Mutating a minibinder against a peptidase M48 domain-containing protein

The target is a peptidase M48 domain-containing protein, or a portion of it: MTEDIEVSRHHAVRFPGISPRAYEHPVDRGALATLRAVPGFAQVVKAVSGFYNERGERLMALASSIRVGPKQYPELDRLRHECAETLDLPAVPNVFVYQDPRVQASAVGMDEPFIRISTGLVELMGHESLRFVLGHEMGHVLSGHTVYRTIMVRLISLQMSLSWTPVSALGIRAIIAALREWYRKAELSCDRAGLLCGQDPTAALRAQIQIAGGVDPSRIDIPSFLQQAAEYESVEDIRDSFLKLKFVETETHPFAVVRAAQLQKWAASEEYRAILAGDYPRRDDDAPTSDWKDDLKSAAKSYKDSWSTSADPLTKVFSDVGEAVSSTAGKVWNKFGNGSGNGNGSGNGSGSGSGSGE

The starting minibinder is: GLENLSPEDRKKLNEEFADAIDKFIESLDEIEEKSGDDFDDDSADALFKARQSFFLDSLKVFSKYGGSVEEAVIVYFDAMTTMLEEAAR

Co-folded model of the target and the binder:
């Protein structure tokens, strides 16, 4: 049985020692550092961690879900091991299948992360698309995202009225907003991790189409789908930036289309080819970045100059965020209580986009 | 939100945010003068606190012009992640 799995195993390149830096979106590391510097963040992390019952969540998964293994969802169990081997995770995360007709998957936990995947997702997706999804979730595990995602979900769900100094009601809104901004970057990074596991851009694209509502891939013309993304991205105007954010309040999923286009662009890049050839950052070479000896002052001056010489820097920022927002499309990718609604209809991008339009 | 901001007030907001960036740069200058070429743990802590001050300054600037907390966070994130990414090159 185990030997048969090994013999039939996927011929994907493996990445021993791979650092999360290899697949993280360019600003993902900076986003986490930015998040950690938000005043009151450390106190919120400590408070939420003290109330998080990881053992209870694991027991609930055991009681109410099917644990993937050699005799239960054996095809998914093989993918579980293959993805963990491809990304060289130190431990192979448990995977649980739970009954839900929605298309959903998530990585949860702090000390011993595990993956939850809905029956709707398992029934919908083919073998290689399932590999992409598991690889995406294992990207969250390898990058250490599950701690901060768990905090985000709990904080939004509890909607705590905090009297902590310096944490106020305004401070809680800021922390939640910061967690959402960080998570948007984290999702882009984990799409890349999913692609590294499958090394099949077509299978990744099929999974993202199915998330966008293309249940039957044979009814979807891939060149037309990608042209949709190009049309969406090419519309640059302050009012259109506002409209892009408003689309988050509908049941359309334009950001699944943008994420798919961004992933396909990366798949065509020299960066991706270099990783496949064995040229990638390794974990053992990661150094703490807390001592910024590099030219942060130079970078800040450059940013200020770009800001001051731009005709409308606010519109540019909110247009870029509107393109990157994936919270509505993330209903397949780890739905949170208020999170998707807040990311969709928060009005943060909306307010900025209409300011110049009179 | 910022959607109703007049062109004149948007220009003032943009200038005040640039001033907040200048204040952050001044904080970085002070850290470099105290530490010279090498950063130690005290310099790392001072850098961390400078980033927190920039966050608070960003909130103040955007609040003055009727910006939401979320709008201020979005702009702060864009600025800080861009700076950190560029510095890491």
């Amino acid at each position: 049985m185990t030997e048969d799995i090994e013999v039939s195993r996927h011929h994907a390149v493996r990445f021993p020692g791979i650092s999360p830096r290899a697949y993280e979106h360019p600003v993902d590391r900076g986003a986490l550092a930015t998040l950690r510097a938000v005043p009151g963040f450390a106190q919120v992390v400590k408070a939420v961690s003290g109330f998080y019952n990881e053992r209870g969540e694991r027991l609930m998964a055991l009681a109410s879900s099917i644990r993937v293994g050699p005799k239960q969802y054996p095809e998914l169990d093989r993918l579980r091991h293959e993805c963990a081997e491809t990304l060289d995770l130190p431990a192979v995360p448990n995977v649980f299948v739970y009954q839900d007709p929605r298309v959903q998957a998530s990585a949860v936990g702090m000390d011993e992360p595990f993956i939850r995947i809905s029956t709707g997702l398992v029934e919908l997706m083919g073998h290689e698309s399932l590999r992409f999804v598991l690889g995406h979730e294992m990207g969250h595990v390898l990058s250490g995202h599950t701690v901060y995602r768990t905090i985000m979900v709990r904080l939004i769900s509890l909607q705590m009225s905090l009297s902590w100094t310096p944490v106020s009601a305004l401070g809680i809104r800021a922390i939640i907003a910061a967690l959402r901004e960080w998570y948007r970057k984290a999702e882009l990074s984990c799409d890349r991790a999913g692609l590294l596991c499958g090394q099949d851009p077509t299978a990744a694209l099929r999974a993202q189409i199915q998330i966008a509502g293309g249940v039957d891939p044979s009814r979807i013309d891939i060149p037309s789908f990608l042209q949709q993304a190009a049309e969406y991205e090419s519309v640059e105007d302050i009012r259109d930036s506002f409209l892009k954010l408003k689309f988050v309040e509908t049941e359309t999923h334009p950001f699944a289309v943008v994420r798919a286009a961004q992933l396909q662009k990366w798949a065509a890049s020299e960066e991706y080819r270099a990783i496949l050839a064995g040229d990638y950052p390794r974990r053992d070479d990661d150094a703490p970045t807390s001592d910024w000896k590099d030219d942060l002052k130079s970078a800040a001056k450059s940013y200020k100059d770009s800001w001051s010489t731009s005709a409308d820097p606010l519109t540019k920022v909110f247009s870029d965020v509107g393109e990157a927002v994936s919270s509505t499309a993330g209903k397949v990718w780890n739905k949170f209580g208020n999170g998707s609604g807040n990311g969709n209809g928060s009005g943060n991008g909306s307010g900025s986009g209409s300011g110049s339009g009179e | 939100g910022l959607e109703n901001l007049s062109p004149e007030d948007r220009k003032k907001l943009n200038e005040e945010f640039a001033d907040a960036i200048d204040k952050f740069i001044e904080s970085l200058d002070e850290i470099e003068e105290k530490s010279g070429d090498d950063f130690d743990d005290d310099s790392a802590d001072a850098l961390f606190k400078a980033r927190q001050s920039f966050f608070l300054d960003s909130l103040k600037v955007f609040s003055k012009y009727g910006g939401s907390v979320e709008e201020a966070v979005i702009v702060y994130f864009d600025a800080m992640t861009t700076m950190l990414e560029e510095a890491a090159r």

All structures and outcomes here come from computation, and none has been measured.

Round 1 combines F48G in the binder's second helix with D78E in its third. F48 rests against target R36 and A37, while D78 hydrogen-bonds to target Y303 and touches V317. The pair is predicted to be tolerated but is not kept. G48 has no lasting contact, and E78 retains V317 without the hydrogen bond, suggesting that the lost interactions are dispensable.

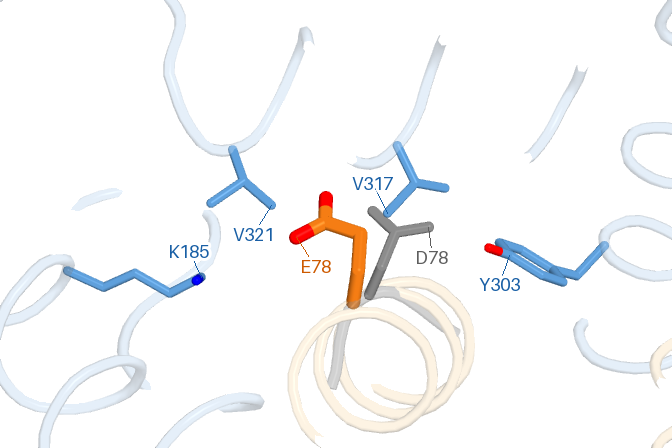
D78E near target Y303 and V317, with the old side chain gray, the new one orange and target residues blue. Dashes in these pictures mark polar contacts in a single prediction; the description keeps to bonds found in a majority of the models.

Round 2 makes Y76N and A87I in the third helix, where Y76 meets target T34 and A87 meets target W292, D295 and L296. The variant comes out behind in the prediction and is dropped. N76 only grazes T34, while I87 keeps alanine's partners. Either the lost ring or the added bulk could be responsible.

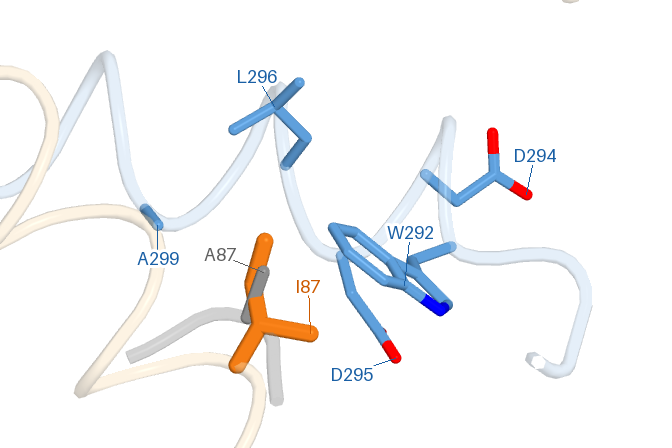
A87I beside target W292, D295 and L296.

Round 3 tries Y76F alone, again facing target T34. The prediction is essentially level, so tyrosine stays. Phenylalanine still lies against T34, which implies that the hydroxyl contributes little.

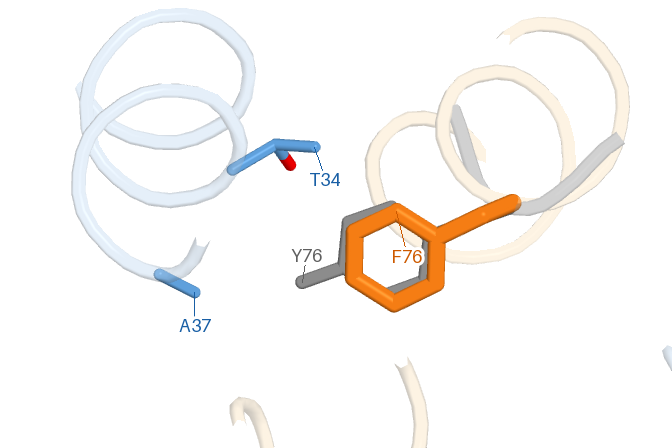
Y76F beside target T34 and A37.

Round 4 pairs F39D, at a loop position touching target D291, with S43T, at a second-helix position with no regular partner. The predicted effect is positive, and both mutations enter the working design. D39 makes no lasting contact, T43 reaches target K293, and binder R51 gains a hydrogen bond to the backbone of target A33. A small shift in how the binder sits may explain the gain, but neither mutation can be credited alone.

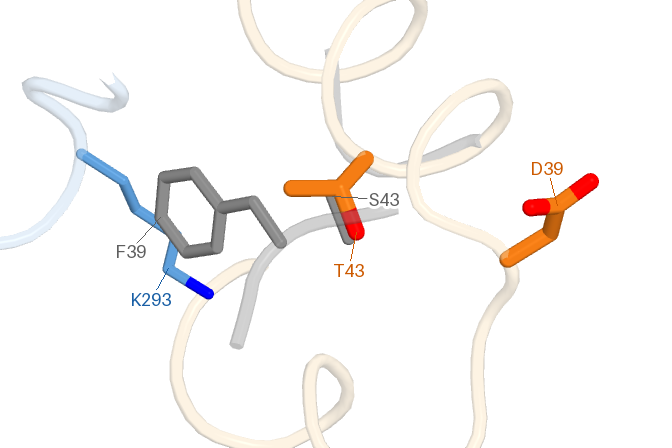
F39D and S43T with target K293, the old binder overlaid on the new pose.

Round 5 introduces L84D in the third helix, where leucine contacts target G30, W292 and L296. It is predicted to be damaging and is discarded. D84 loses L296, and the new hydrogen bond from binder R51 disappears. A carboxylate is probably costly to bury in these nonpolar surroundings.

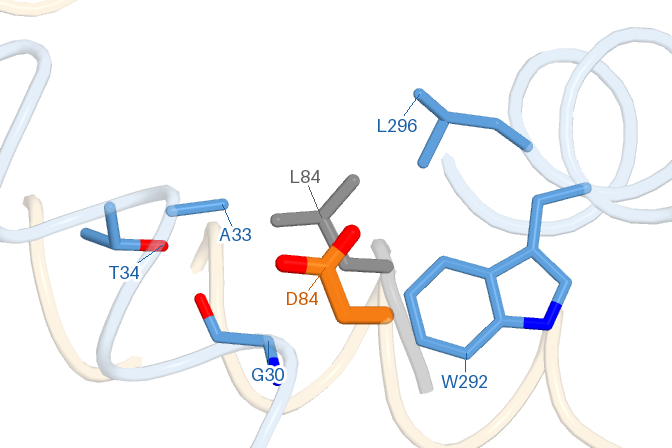
L84D among target G30, W292 and L296.

Round 6 makes I74S in the same helix, replacing a side chain that touches target E181, L245, F318 and V321. Serine comes out ahead in the prediction and joins the working design. It keeps V321 and hydrogen-bonds to E181, while binder E71 picks up L245. A small hydroxyl-bearing residue plausibly suits the target's carboxylate better than a bulky hydrocarbon does.

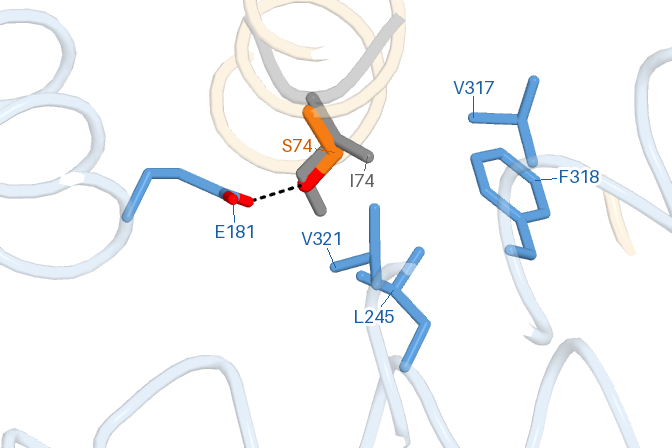
I74S among target E181, L245, F318 and V321.

Round 7 combines E3Y, in a loop against target F242, with A87L, facing target W292, D295 and L296. The predicted effect is negative, and neither is retained. Y3 adds target R239 and L87 keeps the same neighbours, but binder A18 and E85 lose target K304 and V27, respectively. Both enlargements of A87 accompany a setback, hinting at limited room, although neither is tested alone.

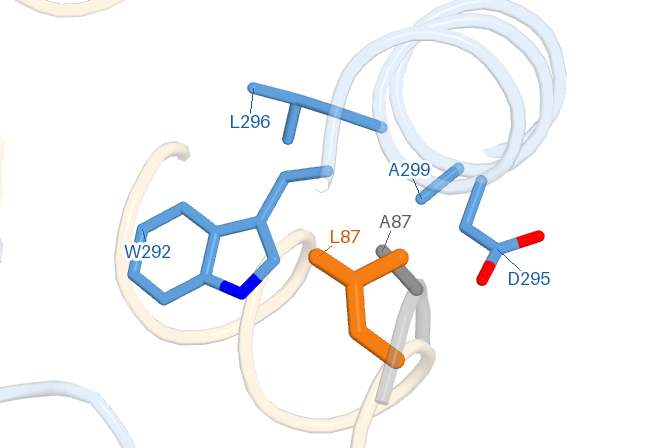
A87L beside target W292, D295 and L296.

Round 8 brings A18G in the first helix, against target K304, and F55M in the second, against target V38 and P39. The prediction hardly moves, and the working design stands. G18 only brushes target K304 and W307, and binder D78 loses its bond to target Y303. M55 preserves the ring's contacts, so a flexible hydrophobic chain seems adequate there.

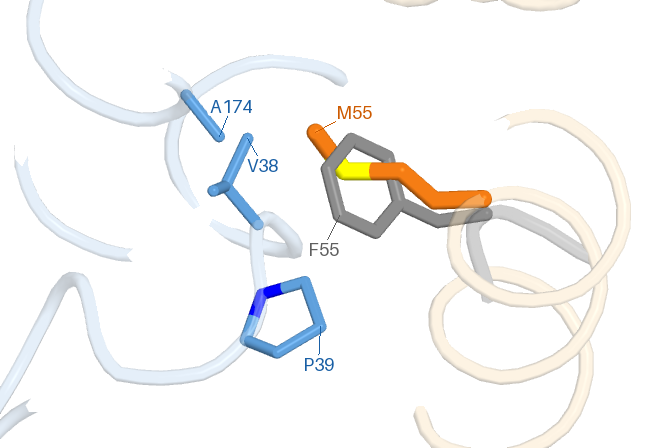
F55M near target V38, P39 and A174.

Round 9 tests R10A in the first helix with F77Q in the third. R10 touches target I238, while F77 sits among target A31, T34, L35, A178, E181 and W182. The pair comes out far behind in the prediction and is rejected. A10 still reaches I238, but Q77 holds only A178 and E181. Suspicion falls on the loss of a ring that bridges target helices, though this round does not isolate it.

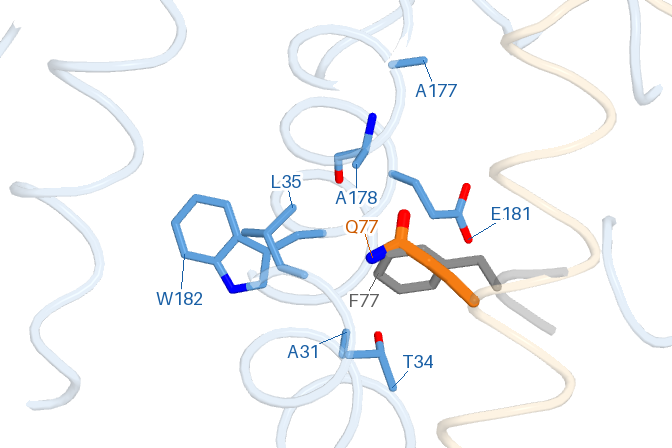
F77Q among target A31, T34, L35, A178, E181 and W182.

Round 10 makes L56I, at a second-helix position against target P39. It is predicted to be neutral and is left out. Isoleucine also meets the proline, which apparently accepts either branching pattern.

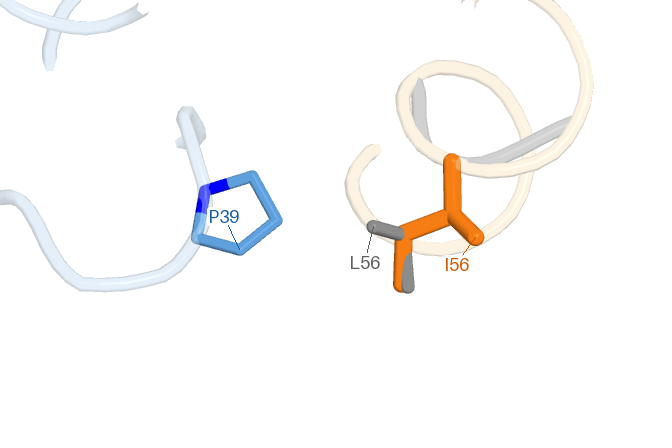
L56I beside target P39.

Round 11 places F77L alone in the pocket where the ring spans target A31, T34 and L35 on one side and A178, E181 and W182 on the other. The predicted effect is strongly negative, so phenylalanine remains. Leucine loses A31, L35 and W182. Hydrophobic character alone seems insufficient without the ring's reach and flat shape.

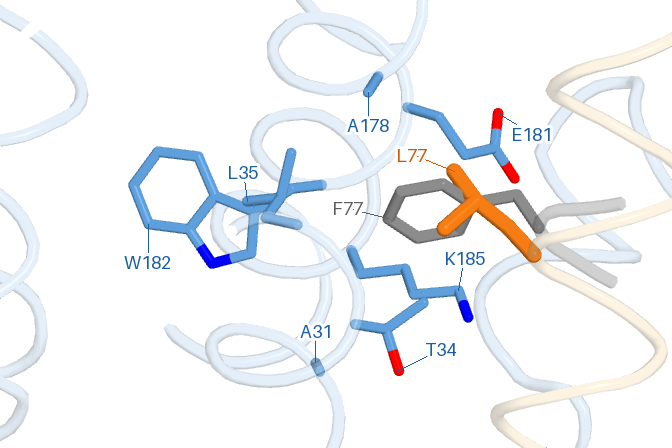
F77L among target A31, T34, L35, A178, E181 and W182.

Round 12 tries F77N in that same pocket. It is predicted to be severely damaging and is set aside. Asparagine hydrogen-bonds to target E181 but gives up the ring's packing. Unlike at binder position 74, a bond to this glutamate appears to be poor compensation for an emptied space.

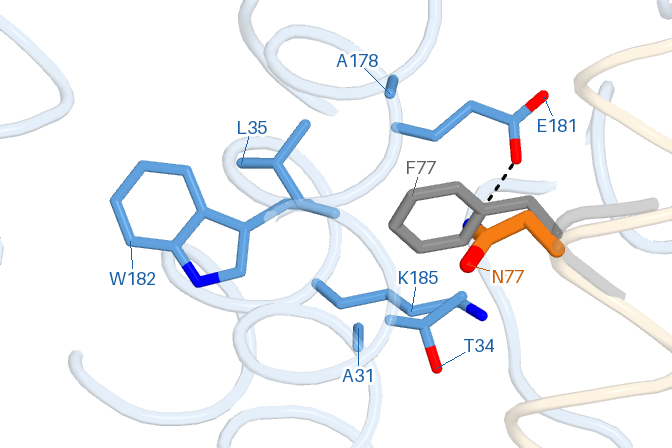
F77N near target L35, E181, W182 and K185.

Round 13 makes M83L in the third helix, where methionine lies along target A299, A300 and Y303. The variant falls behind in the prediction and is not adopted. Leucine trades Y303 for target L296, suggesting that methionine's longer reach toward the aromatic ring matters.

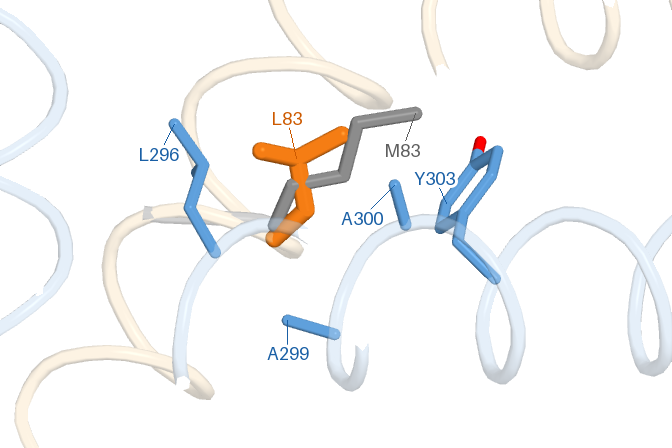
M83L among target L296, A299, A300 and Y303.

Round 14 joins I25Q in the first helix with Q52T in the second. I25 contacts target A300 and K301; Q52 touches target A37 and P39 and hydrogen-bonds to the A37 backbone. A large negative effect is predicted, and both are dropped. Q25 loses A300, while T52 keeps the hydrogen bond and P39 but no longer packs against A37. Poorer coverage of either target alanine could be the cause.

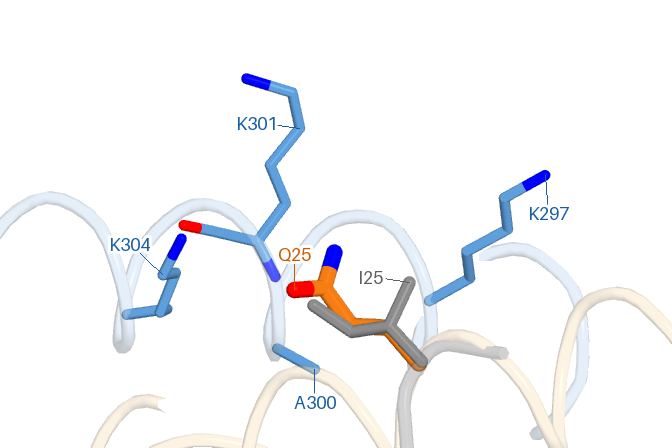
I25Q near target K297, A300, K301 and K304.

Round 15 tests T43N in the second helix, where threonine now only skims target K293. The mutation is predicted to be tolerated, with no gain to carry forward. Asparagine's contact is equally faint, as expected at the rim of an interface. Binder R51 loses its bond to target A33, which argues against that bond alone explaining round 4.

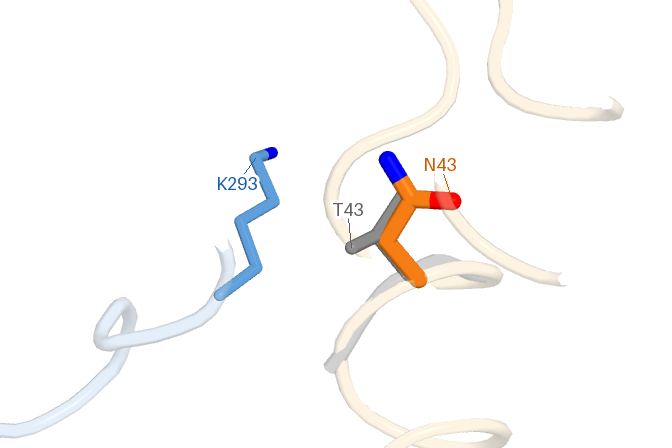
T43N beside target K293.

Round 16 makes L84V, at a leucine that now contacts target G30 and W292. It comes out about even in the prediction, and leucine is retained. Valine keeps both partners. Since aspartate also touched them in round 5, nonpolar character probably matters more here than exact size.

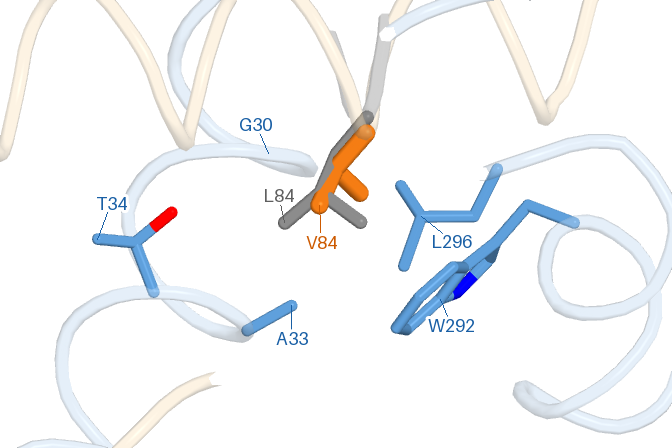
L84V among target G30, W292 and L296.

The best design overall carries F39D, S43T and I74S, and it comes out ahead of the start with a confidently predicted interface: GLENLSPEDRKKLNEEFADAIDKFIESLDEIEEKSGDDDDDDTADALFKARQSFFLDSLKVFSKYGGSVEEAVSVYFDAMTTMLEEAAR

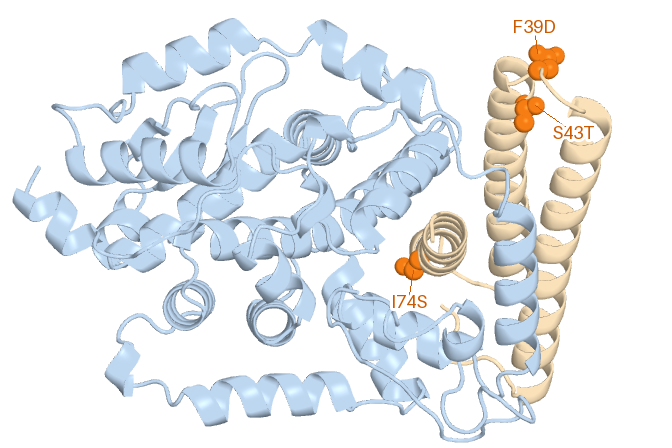
The final complex, with the target pale blue, the binder pale orange and the side chains from F39D, S43T and I74S as orange spheres.

The predictions favor a binder anchored by its third helix. The clearest preference is for phenylalanine at 77, filling the pocket between target L35 and W182. Around it, they favor serine over isoleucine at 74 beside target E181, methionine at 83 reaching target Y303, and a nonpolar residue at 84 against target W292. On the evidence of paired mutations, they also favor keeping I25 with Q52, D39 with T43, and a small residue at 87. Binder positions 55, 56 and 76 accept the similar hydrophobic replacements tried. The changes to avoid, as modelled, are a smaller or polar side chain at 77, leucine at 83, a negative charge at 84, I25Q together with Q52T, and possibly extra bulk at 87.